Fitting a nanobody to a YceI-like protein

How can a binder cover a surface where charged and oily side chains lie close together? Hydrophobic groups favor burial, while burying a charge is costly unless it finds a partner. That is the problem at this site, made mostly of β-strands, on a lipid/polyisoprenoid-binding YceI-like domain-containing protein from Flavobacteriales.

Target sequence: MKKIILSLFCLLTISTLKAQEYSINSEKSIVEFNYVSEDAVGTINGVKGTIKFDPSDLSKSYFEGRANISTINTGNKTRDAHLNAPDYFDTEKYPEIIFKSESLSLVNEEYVMKGKMTIKDISNDEEITFKFDKGVFLGKCVVYSNDYKIKTQKNRDDSKILIKISVPIL

Starting nanobody (VHH): EVQLVESGGGVVQPGGSLRLSCVASRITIGVDTMAWYRQTPGNQRDWLATINDRGKTKYADSVKGRFTVSRDNAKNTVYLQMNSLRPEDTALYYCRDDWFGYWGQGTLVTVSS

Structure prediction before any mutation:
């Protein structure tokens, strides 16, 4: 009778070795931004991509997000048209903003992912702090439009863009 | 457009209670530190309380022990429970999104003796 208990204990150690793969709810996903010096607030909708997230082993995690810039909405149609033009985002040639994670860590109870963000033909290292709460990945990021040569400002600090990202899963 | 909308203000007697709500639209507040302020005519806005994205709170000395800030991220809402109200609590009350720097339009609280 005592030998049966030992074999059952061994079966529990194998079942949980994979990163969780999530399907993004693109229709309900949103990128919110504030171009601080201009007090210009807007949205970009329809995030697509890949989420693999293993909170027990962050080295197995990978995030890729793609946002279609043509959905940009600042509440001003003239501004939105200028943002799509060649001297801004040039969306006919570069329709997407792309982020690909390279590392994830847990810092002071916050997940921090570092990776490459590509806007137009320029890629830079960027950092997204996030949490996963009730089926939604919620992120924050700071970028500078000068780093992407989009309507550059005299001082880099004046090109600051604050970003909030909401990516529900299916 | 992005909006923060306060509600729950009104007229109350000294010692009374009110619960204020701040509902955000077109922004997601779940990653934000949110704050409550109040303003009397001719004065600057005074900070009252802060709640961070993990629920940790801080209070100004003038309201500590009487006011409680809370949040419900599923409803995209923050609350201010105000107890033991005094005539000097009469003010226009605002919520604020720390990350983007948005203000609501305010809700009026009147404590009349």
């Amino acid at each position: 009778m005592k030998k049966i208990i030992l074999s059952l204990f061994c079966l529990l150690t194998i079942s949980t070795l994979k990163a969780q793969e999530y399907s993004i709810n693109s229709e309900k996903s949103i990128v919110e931004f504030n171009y601080v010096s201009e007090d210009a607030v807007g949205t970009i909708n329809g995030v697509k991509g890949t989420i693999k997230f293993d909170p027990s082993d962050l080295s197995k995690s990978y995030f890729e997000g793609r946002a279609n810039i043509s959905t940009i909405n600042t509440g001003n149609k003239t501004r939105d048209a200028h943002l799509n033009a060649p001297d801004y985002f040039d969306t006919e040639k570069y329709p997407e903003i792309i982020f690909k994670s390279e590392s994830l860590s847990l810092v002071n109870e916050e997940y921090v992912m570092k990776g490459k963000m590509t806007i137009k033909d320029i890629s830079n290292d960027e950092e997204i702090t996030f949490k996963f709460d009730k089926g939604v990945f919620l992120g924050k990021c700071v970028v500078y439009s000068n780093d992407y040569k989009i309507k550059t400002q005299k001082n880099r600090d004046d090109s600051k863009i604050l970003i909030k990202i909401s990516v529900p899963i299916l | 457009e992005v909006q923060l909308v306060e509600s729950g203000g009104g007229v109350v007697q000294p010692g009374g209670s009110l619960r204020l709500s701040c509902v955000a639209s077109r922004i997601t507040i779940g990653v934000d530190t949110m704050a409550w302020y109040r303003q009397t005519p001719g004065n600057q806005r005074d900070w009252l309380a802060t709640i961070n994205d993990r629920g940790k709170t801080k209070y100004a000395d003038s309201v500590k022990g009487r006011f409680t800030v809370s949040r419900d991220n599923a409803k995209n809402t923050v609350y201010l429970q105000m107890n033991s109200l005094r005539p000097e609590d009469t003010a226009l009350y605002y919520c604020r999104d720390d990350w983007f720097g948005y203000w609501g339009q305010g809700t009026l609280v009147t404590v009349s003796s």

Residues are numbered sequentially along each chain, not by an antibody scheme. All structures and binding effects here are computed predictions, not measurements. Each candidate mutates the nanobody's binding loops (CDRs) and is compared with the baseline, the best design so far.

1. Would Y102I, in CDR3, be expected to raise or lower binding? Result: Raise it, most likely. Tyr102 packs against the target's Val41, whereas isoleucine only grazes it. The nanobody's Phe100 now reaches Val41, although its Trp99 loses a hydrogen bond to the backbone of target Ile163. The smaller side chain may let the loop settle differently. Y102I joins the baseline.

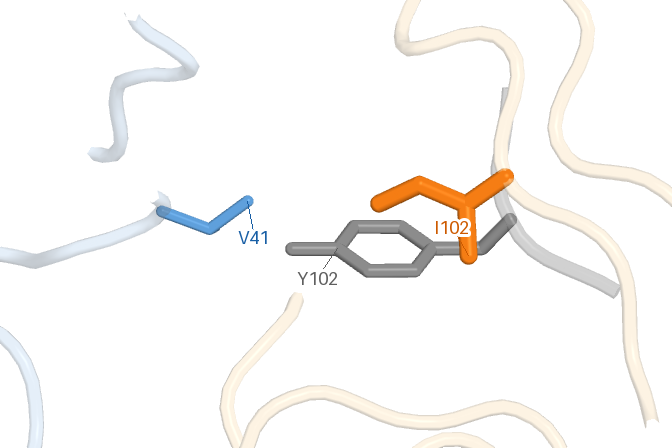
Y102I beside target Val41, with the old side chain gray, the new one orange and target residues blue. Here and below, any dashes link polar atoms that lie close in one sampled model; only those that persist from model to model count as bonds in the text.

2. Does R26K, in CDR1, improve predicted binding? Result: Yes, an improvement. Arg26 hydrogen-bonds to target Asn73; lysine keeps the positive charge but only brushes target Glu32 and Thr43. The nanobody's Trp99 regains its bond to target Ile163, while its Val2 and Phe100 leave target Val41. These exchanges do not clearly explain the gain. R26K is carried forward.

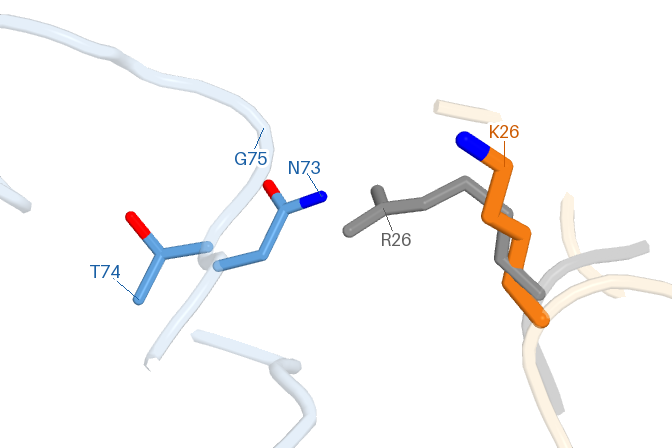
R26K with target Asn73, Thr74 and Gly75.

3. What is the predicted binding consequence of D53E, in CDR2? Result: Reduced binding. Asp53 makes a salt bridge and a backbone hydrogen bond with target Lys131, despite the like charge of target Glu110 nearby. Glutamate, one carbon longer, merely packs against Lys131 and stays near Glu110. It seems to keep the repulsion while fitting the attraction less well. Asp53 stays.

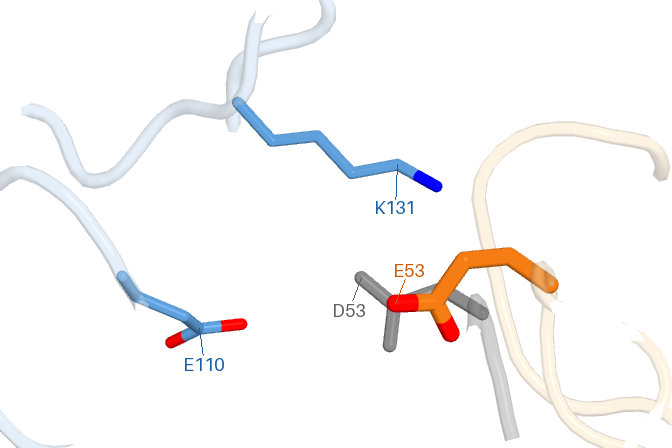
D53E with target Glu110 and Lys131.

4. Is D97Y, in CDR3, expected to strengthen or weaken binding? Result: Weaken it, most likely, and by a wide margin. Asp97 forms a salt bridge with target Lys164, but with tyrosine the nanobody has no reliable modelled placement. Lost charge, added bulk or both could be responsible. The baseline is unchanged.

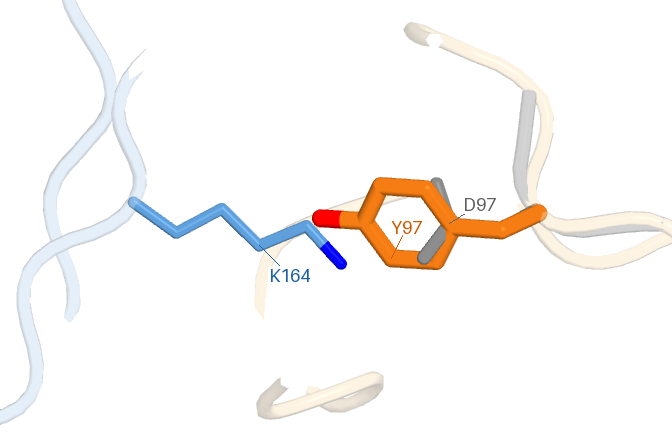
D97Y laid onto the baseline's pose, with target Lys164.

5. Does W99M, in CDR3, represent an improvement in predicted binding? Result: No, a regression. Trp99 packs against the target's Lys140, Val142, Leu162 and Lys164 and hydrogen-bonds to the Ile163 backbone. Methionine still touches the lysines and the leucine but loses Val142 and the bond. A flexible chain probably covers this patch less well than a flat ring. Trp99 is retained.

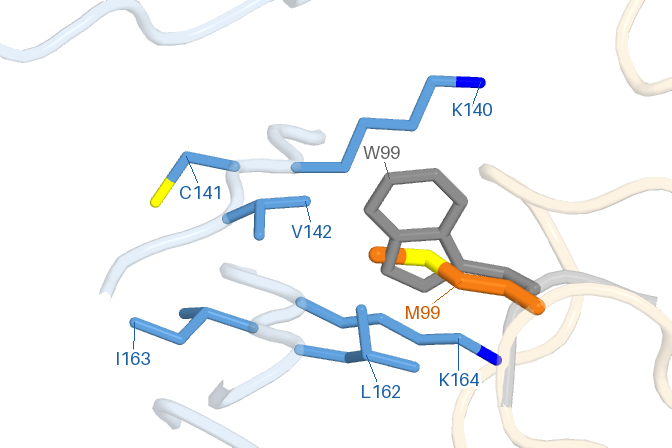
W99M among target Lys140, Val142, Leu162, Ile163 and Lys164.

6. How is F100I, in CDR3, predicted to affect binding? Result: Greatly reduced binding. Phe100 lies against the target's Glu32, Phe33, Asn34, Leu162, Ile163 and Lys164, and its backbone hydrogen-bonds to Asn34. With isoleucine, no dependable docked structure emerges. Hydrophobicity alone appears insufficient, perhaps because a short, branched side chain cannot span this surface. The mutation is dropped.

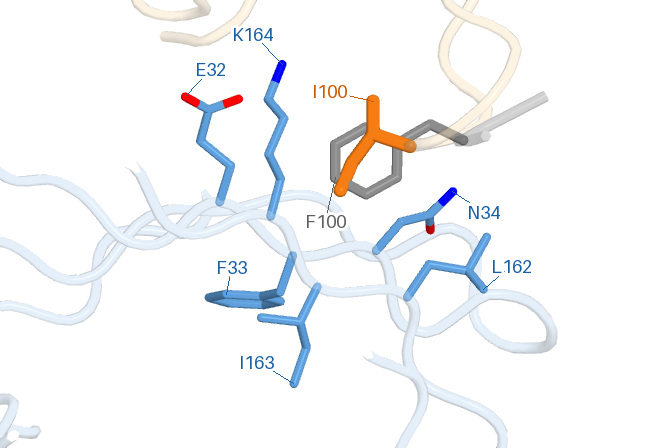
F100I among target Glu32, Phe33, Asn34, Leu162, Ile163 and Lys164.

7. Relative to the baseline, would D53S be expected to raise or lower binding? Result: Lower it sharply, most likely. Serine keeps the backbone hydrogen bond to target Lys131 and removes the repulsion from target Glu110, but it cannot form a salt bridge. The attraction to Lys131 apparently outweighs that repulsion. Aspartate remains.

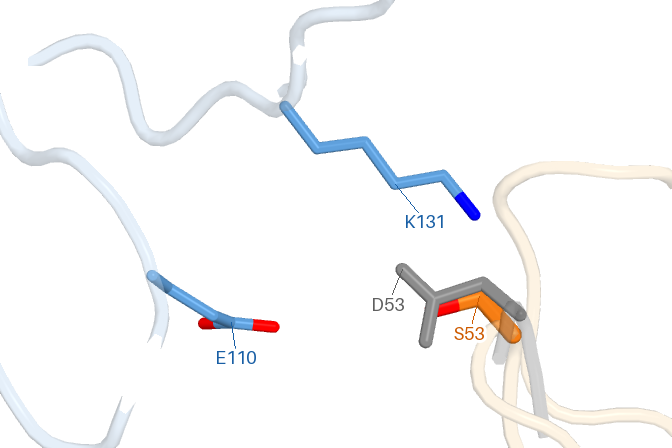
D53S with target Glu110 and Lys131.

8. Is T28I, in CDR1, a predicted improvement? Result: No; binding is about the same. Both residues make backbone hydrogen bonds to target Glu32 and Lys164. Isoleucine exchanges threonine's side-chain bond to Glu32 for packing against the target's Ile30, Glu32, Lys164, Ile165 and Ser166. Meanwhile, the nanobody's Trp99 loses target Val142 and swaps its bond to target Ile163 for packing. Gains and losses plausibly cancel, and Thr28 stays.

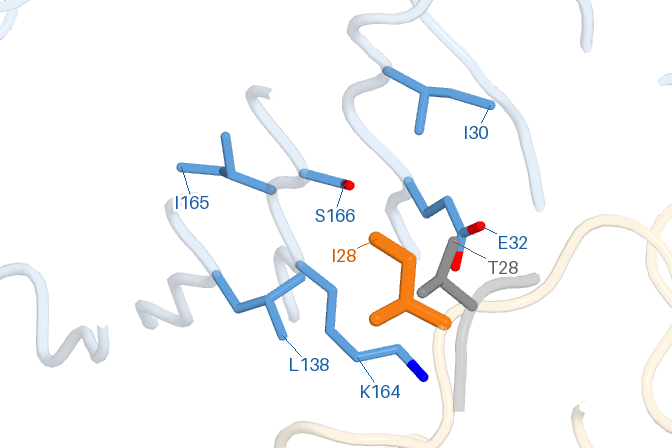
T28I among target Ile30, Glu32, Lys164, Ile165 and Ser166.

9. What does F100M mean for predicted binding? Result: Reduced binding. Methionine keeps phenylalanine's backbone bond to target Asn34 and its packing on target Glu32, Phe33 and Leu162, but no longer packs on Asn34, Ile163 or Lys164. Contacts also shift in CDR1 and CDR2. Methionine may follow the surface better than isoleucine can, yet it lacks the ring's breadth. The baseline keeps Phe100.

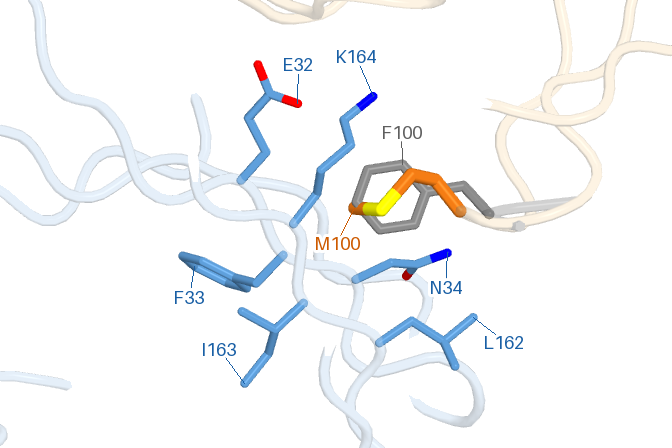
F100M among target Glu32, Phe33, Asn34, Leu162, Ile163 and Lys164.

10. Should D53K be expected to raise or lower binding? Result: Lower it greatly, most likely. Lysine turns the repulsion from target Glu110 into a salt bridge, but gives up aspartate's salt bridge and backbone bond with target Lys131. The two pairings are evidently not interchangeable, perhaps because the new positive charge is unwelcome near Lys131. The candidate is set aside.

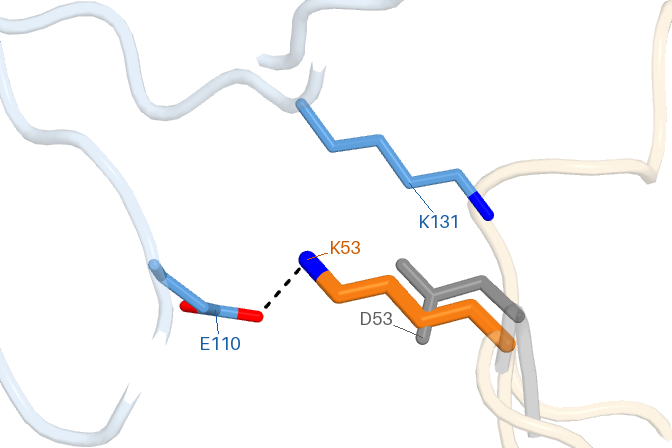
D53K with target Glu110 and Lys131.

11. Does G30W, in CDR1, improve predicted binding? Result: No; it is neither clearly better nor worse. Gly30 makes a backbone hydrogen bond to target Lys131, which tryptophan trades for packing on target Leu138. There seems to be room for a large ring here, but no net reward for it. Gly30 is kept.

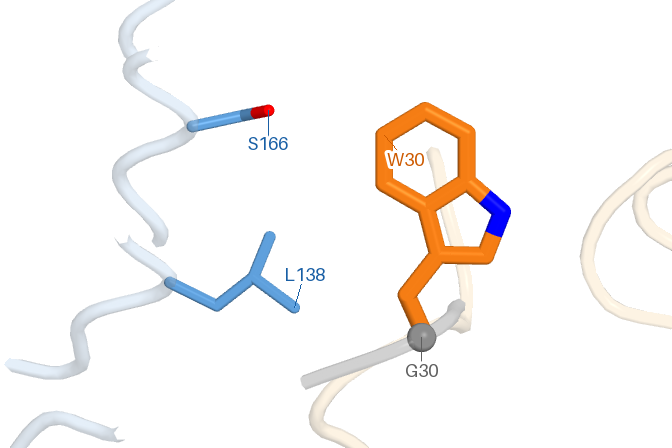
G30W with target Leu138 and Ser166.

12. What is the predicted consequence of V31T/W99F, spanning CDR1 and CDR3? Result: Enhanced binding. Val31 packs on the target's Leu138, Gly139, Lys140 and Lys164. The similarly sized threonine keeps Leu138, hydrogen-bonds to Lys164 and adds a backbone bond to Lys140. Phe99 preserves tryptophan's packing on target Lys140, Leu162 and Lys164, loses Val142, and packs against Ile163 instead of bonding to it. Elsewhere, the nanobody's Asp32 gains a salt bridge to target Lys140, its Asp97 loses the one to target Lys164, and its Asp53 loses the backbone bond to target Lys131. A hydroxyl among lysines and a compact ring both make chemical sense, but neither mutation is tested alone, so the credit cannot be assigned. Both enter the baseline.

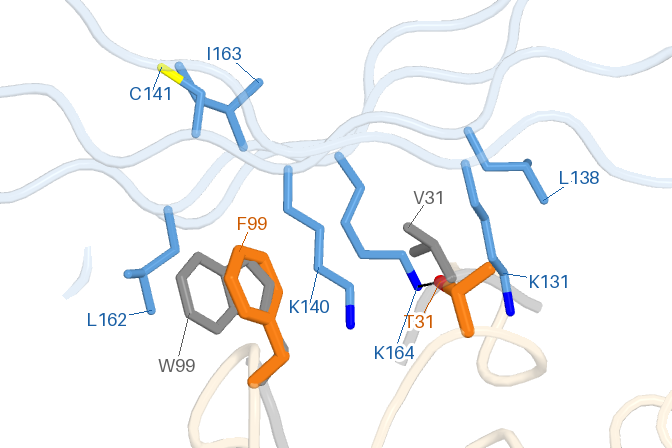
V31T/W99F with target Lys131, Leu138, Lys140, Leu162, Ile163 and Lys164.

13. Would D98E, in CDR3, be expected to raise or lower binding? Result: Neither; it would likely leave binding about unchanged. Neither aspartate nor glutamate makes a lasting contact with the target here, so the extra carbon probably has little to act on. Asp98 stays.

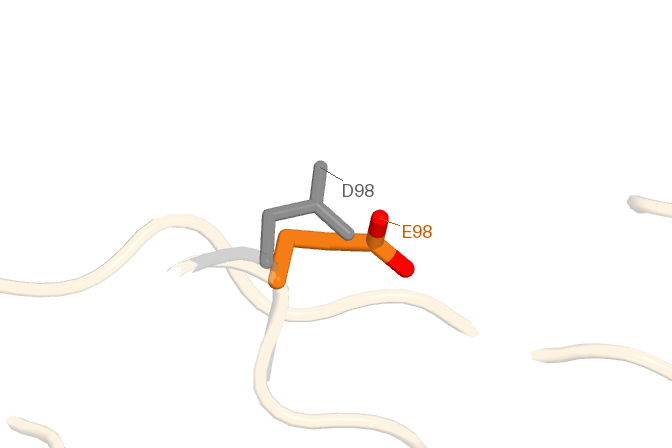
D98E, with no target residue close enough to be drawn.

14. Does D53T/F100Q represent a gain in predicted binding? Result: No, a severe regression. The pair removes the acid that pairs with target Lys131 and puts a polar amide in place of the ring lying against target Phe33 and Leu162. The complex can no longer be modelled with confidence. Earlier candidates show both positions to be sensitive, so either mutation could contribute. Neither is kept.

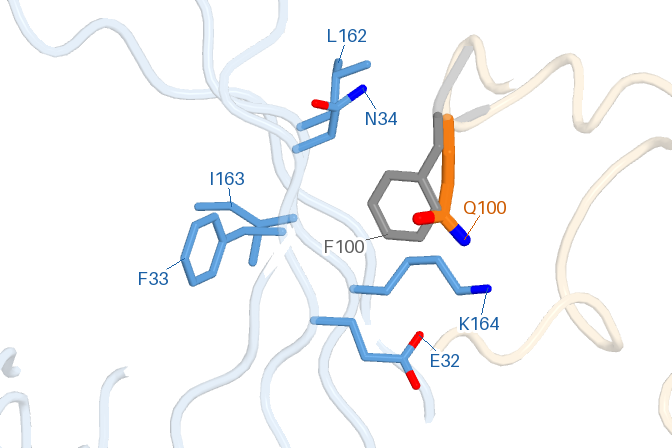
F100Q laid onto the baseline's pose, with target Glu32, Phe33, Asn34, Leu162, Ile163 and Lys164.

15. What is the predicted effect of D53E now that the baseline carries Thr31 and Phe99? Result: Essentially unaltered binding. Aspartate's salt bridge to target Lys131 gives way to a glancing contact, which does not explain why nothing is lost overall. Unlike serine or lysine, glutamate keeps a negative charge nearby, which may suffice here. Comparison with candidate 3 suggests that a mutation's cost depends on the rest of the design. Asp53 remains.

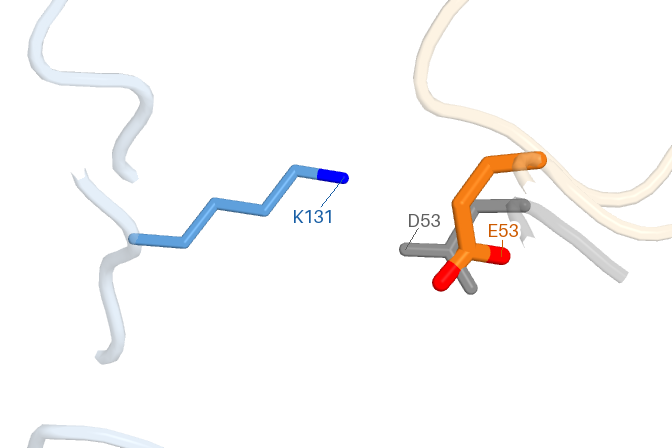
D53E beside target Lys131.

16. Is T28R/F100N expected to strengthen or weaken binding? Result: Weaken it drastically, most likely. Thr28, which hydrogen-bonds to target Glu32 and Lys164, becomes a long, positive residue, and the broadly packed Phe100 becomes a small, polar one. No trustworthy arrangement of the complex is found. Losing the ring could be enough, given candidates 6 and 9, but arginine's share is unknown. The baseline stands.

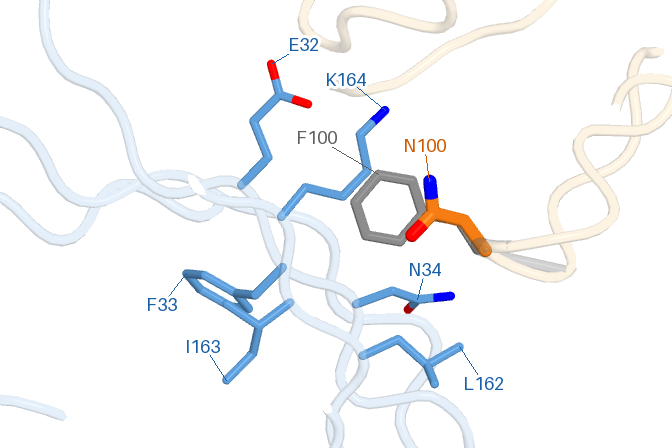
F100N laid onto the baseline's pose, with target Glu32, Phe33, Asn34, Leu162, Ile163 and Lys164.

The best design overall is candidate 12, carrying R26K/V31T/W99F/Y102I. It is predicted to bind far better than the starting nanobody, and its modelled interface is moderately confident.

Final sequence: EVQLVESGGGVVQPGGSLRLSCVASKITIGTDTMAWYRQTPGNQRDWLATINDRGKTKYADSVKGRFTVSRDNAKNTVYLQMNSLRPEDTALYYCRDDFFGIWGQGTLVTVSS

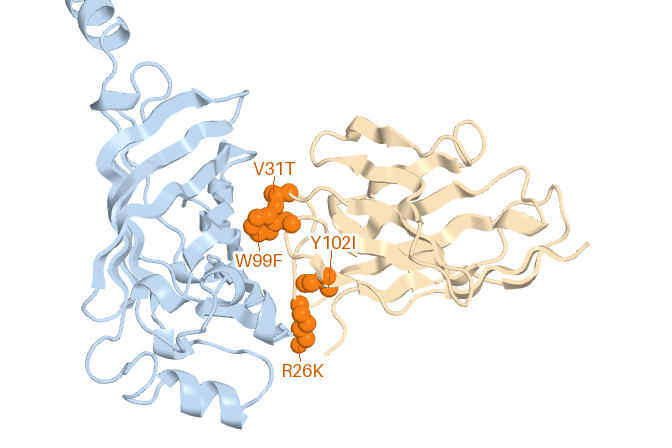
The whole final complex, with the target pale blue, the nanobody pale orange and the side chains that differ from the start as orange spheres.

What does this target want from a binder? The predictions favor a pair of aromatic rings in CDR3: Phe100 across the target's Glu32, Phe33, Asn34 and Leu162, and a ring at 99 against its Lys140, Leu162 and Lys164. Around them, they favor acids facing the target's lysines, with Asp53 at Lys131 and Asp32, never itself varied, at Lys140 and Lys164. In CDR1, Thr28 and Thr31 supply hydrogen bonds, though isoleucine does about as well at 28 and Thr31 is tested only alongside Phe99. The nanobody's Arg54, also never varied, pairs with target Glu109. At the margins, Lys26 and Ile102 are preferred despite making little contact.

The predictions argue against replacing Phe100, putting methionine at 99 or tyrosine at 97, and removing or reversing the negative charge at 53. Extra hydrophobic contact at 28 or 30 brings no expected gain.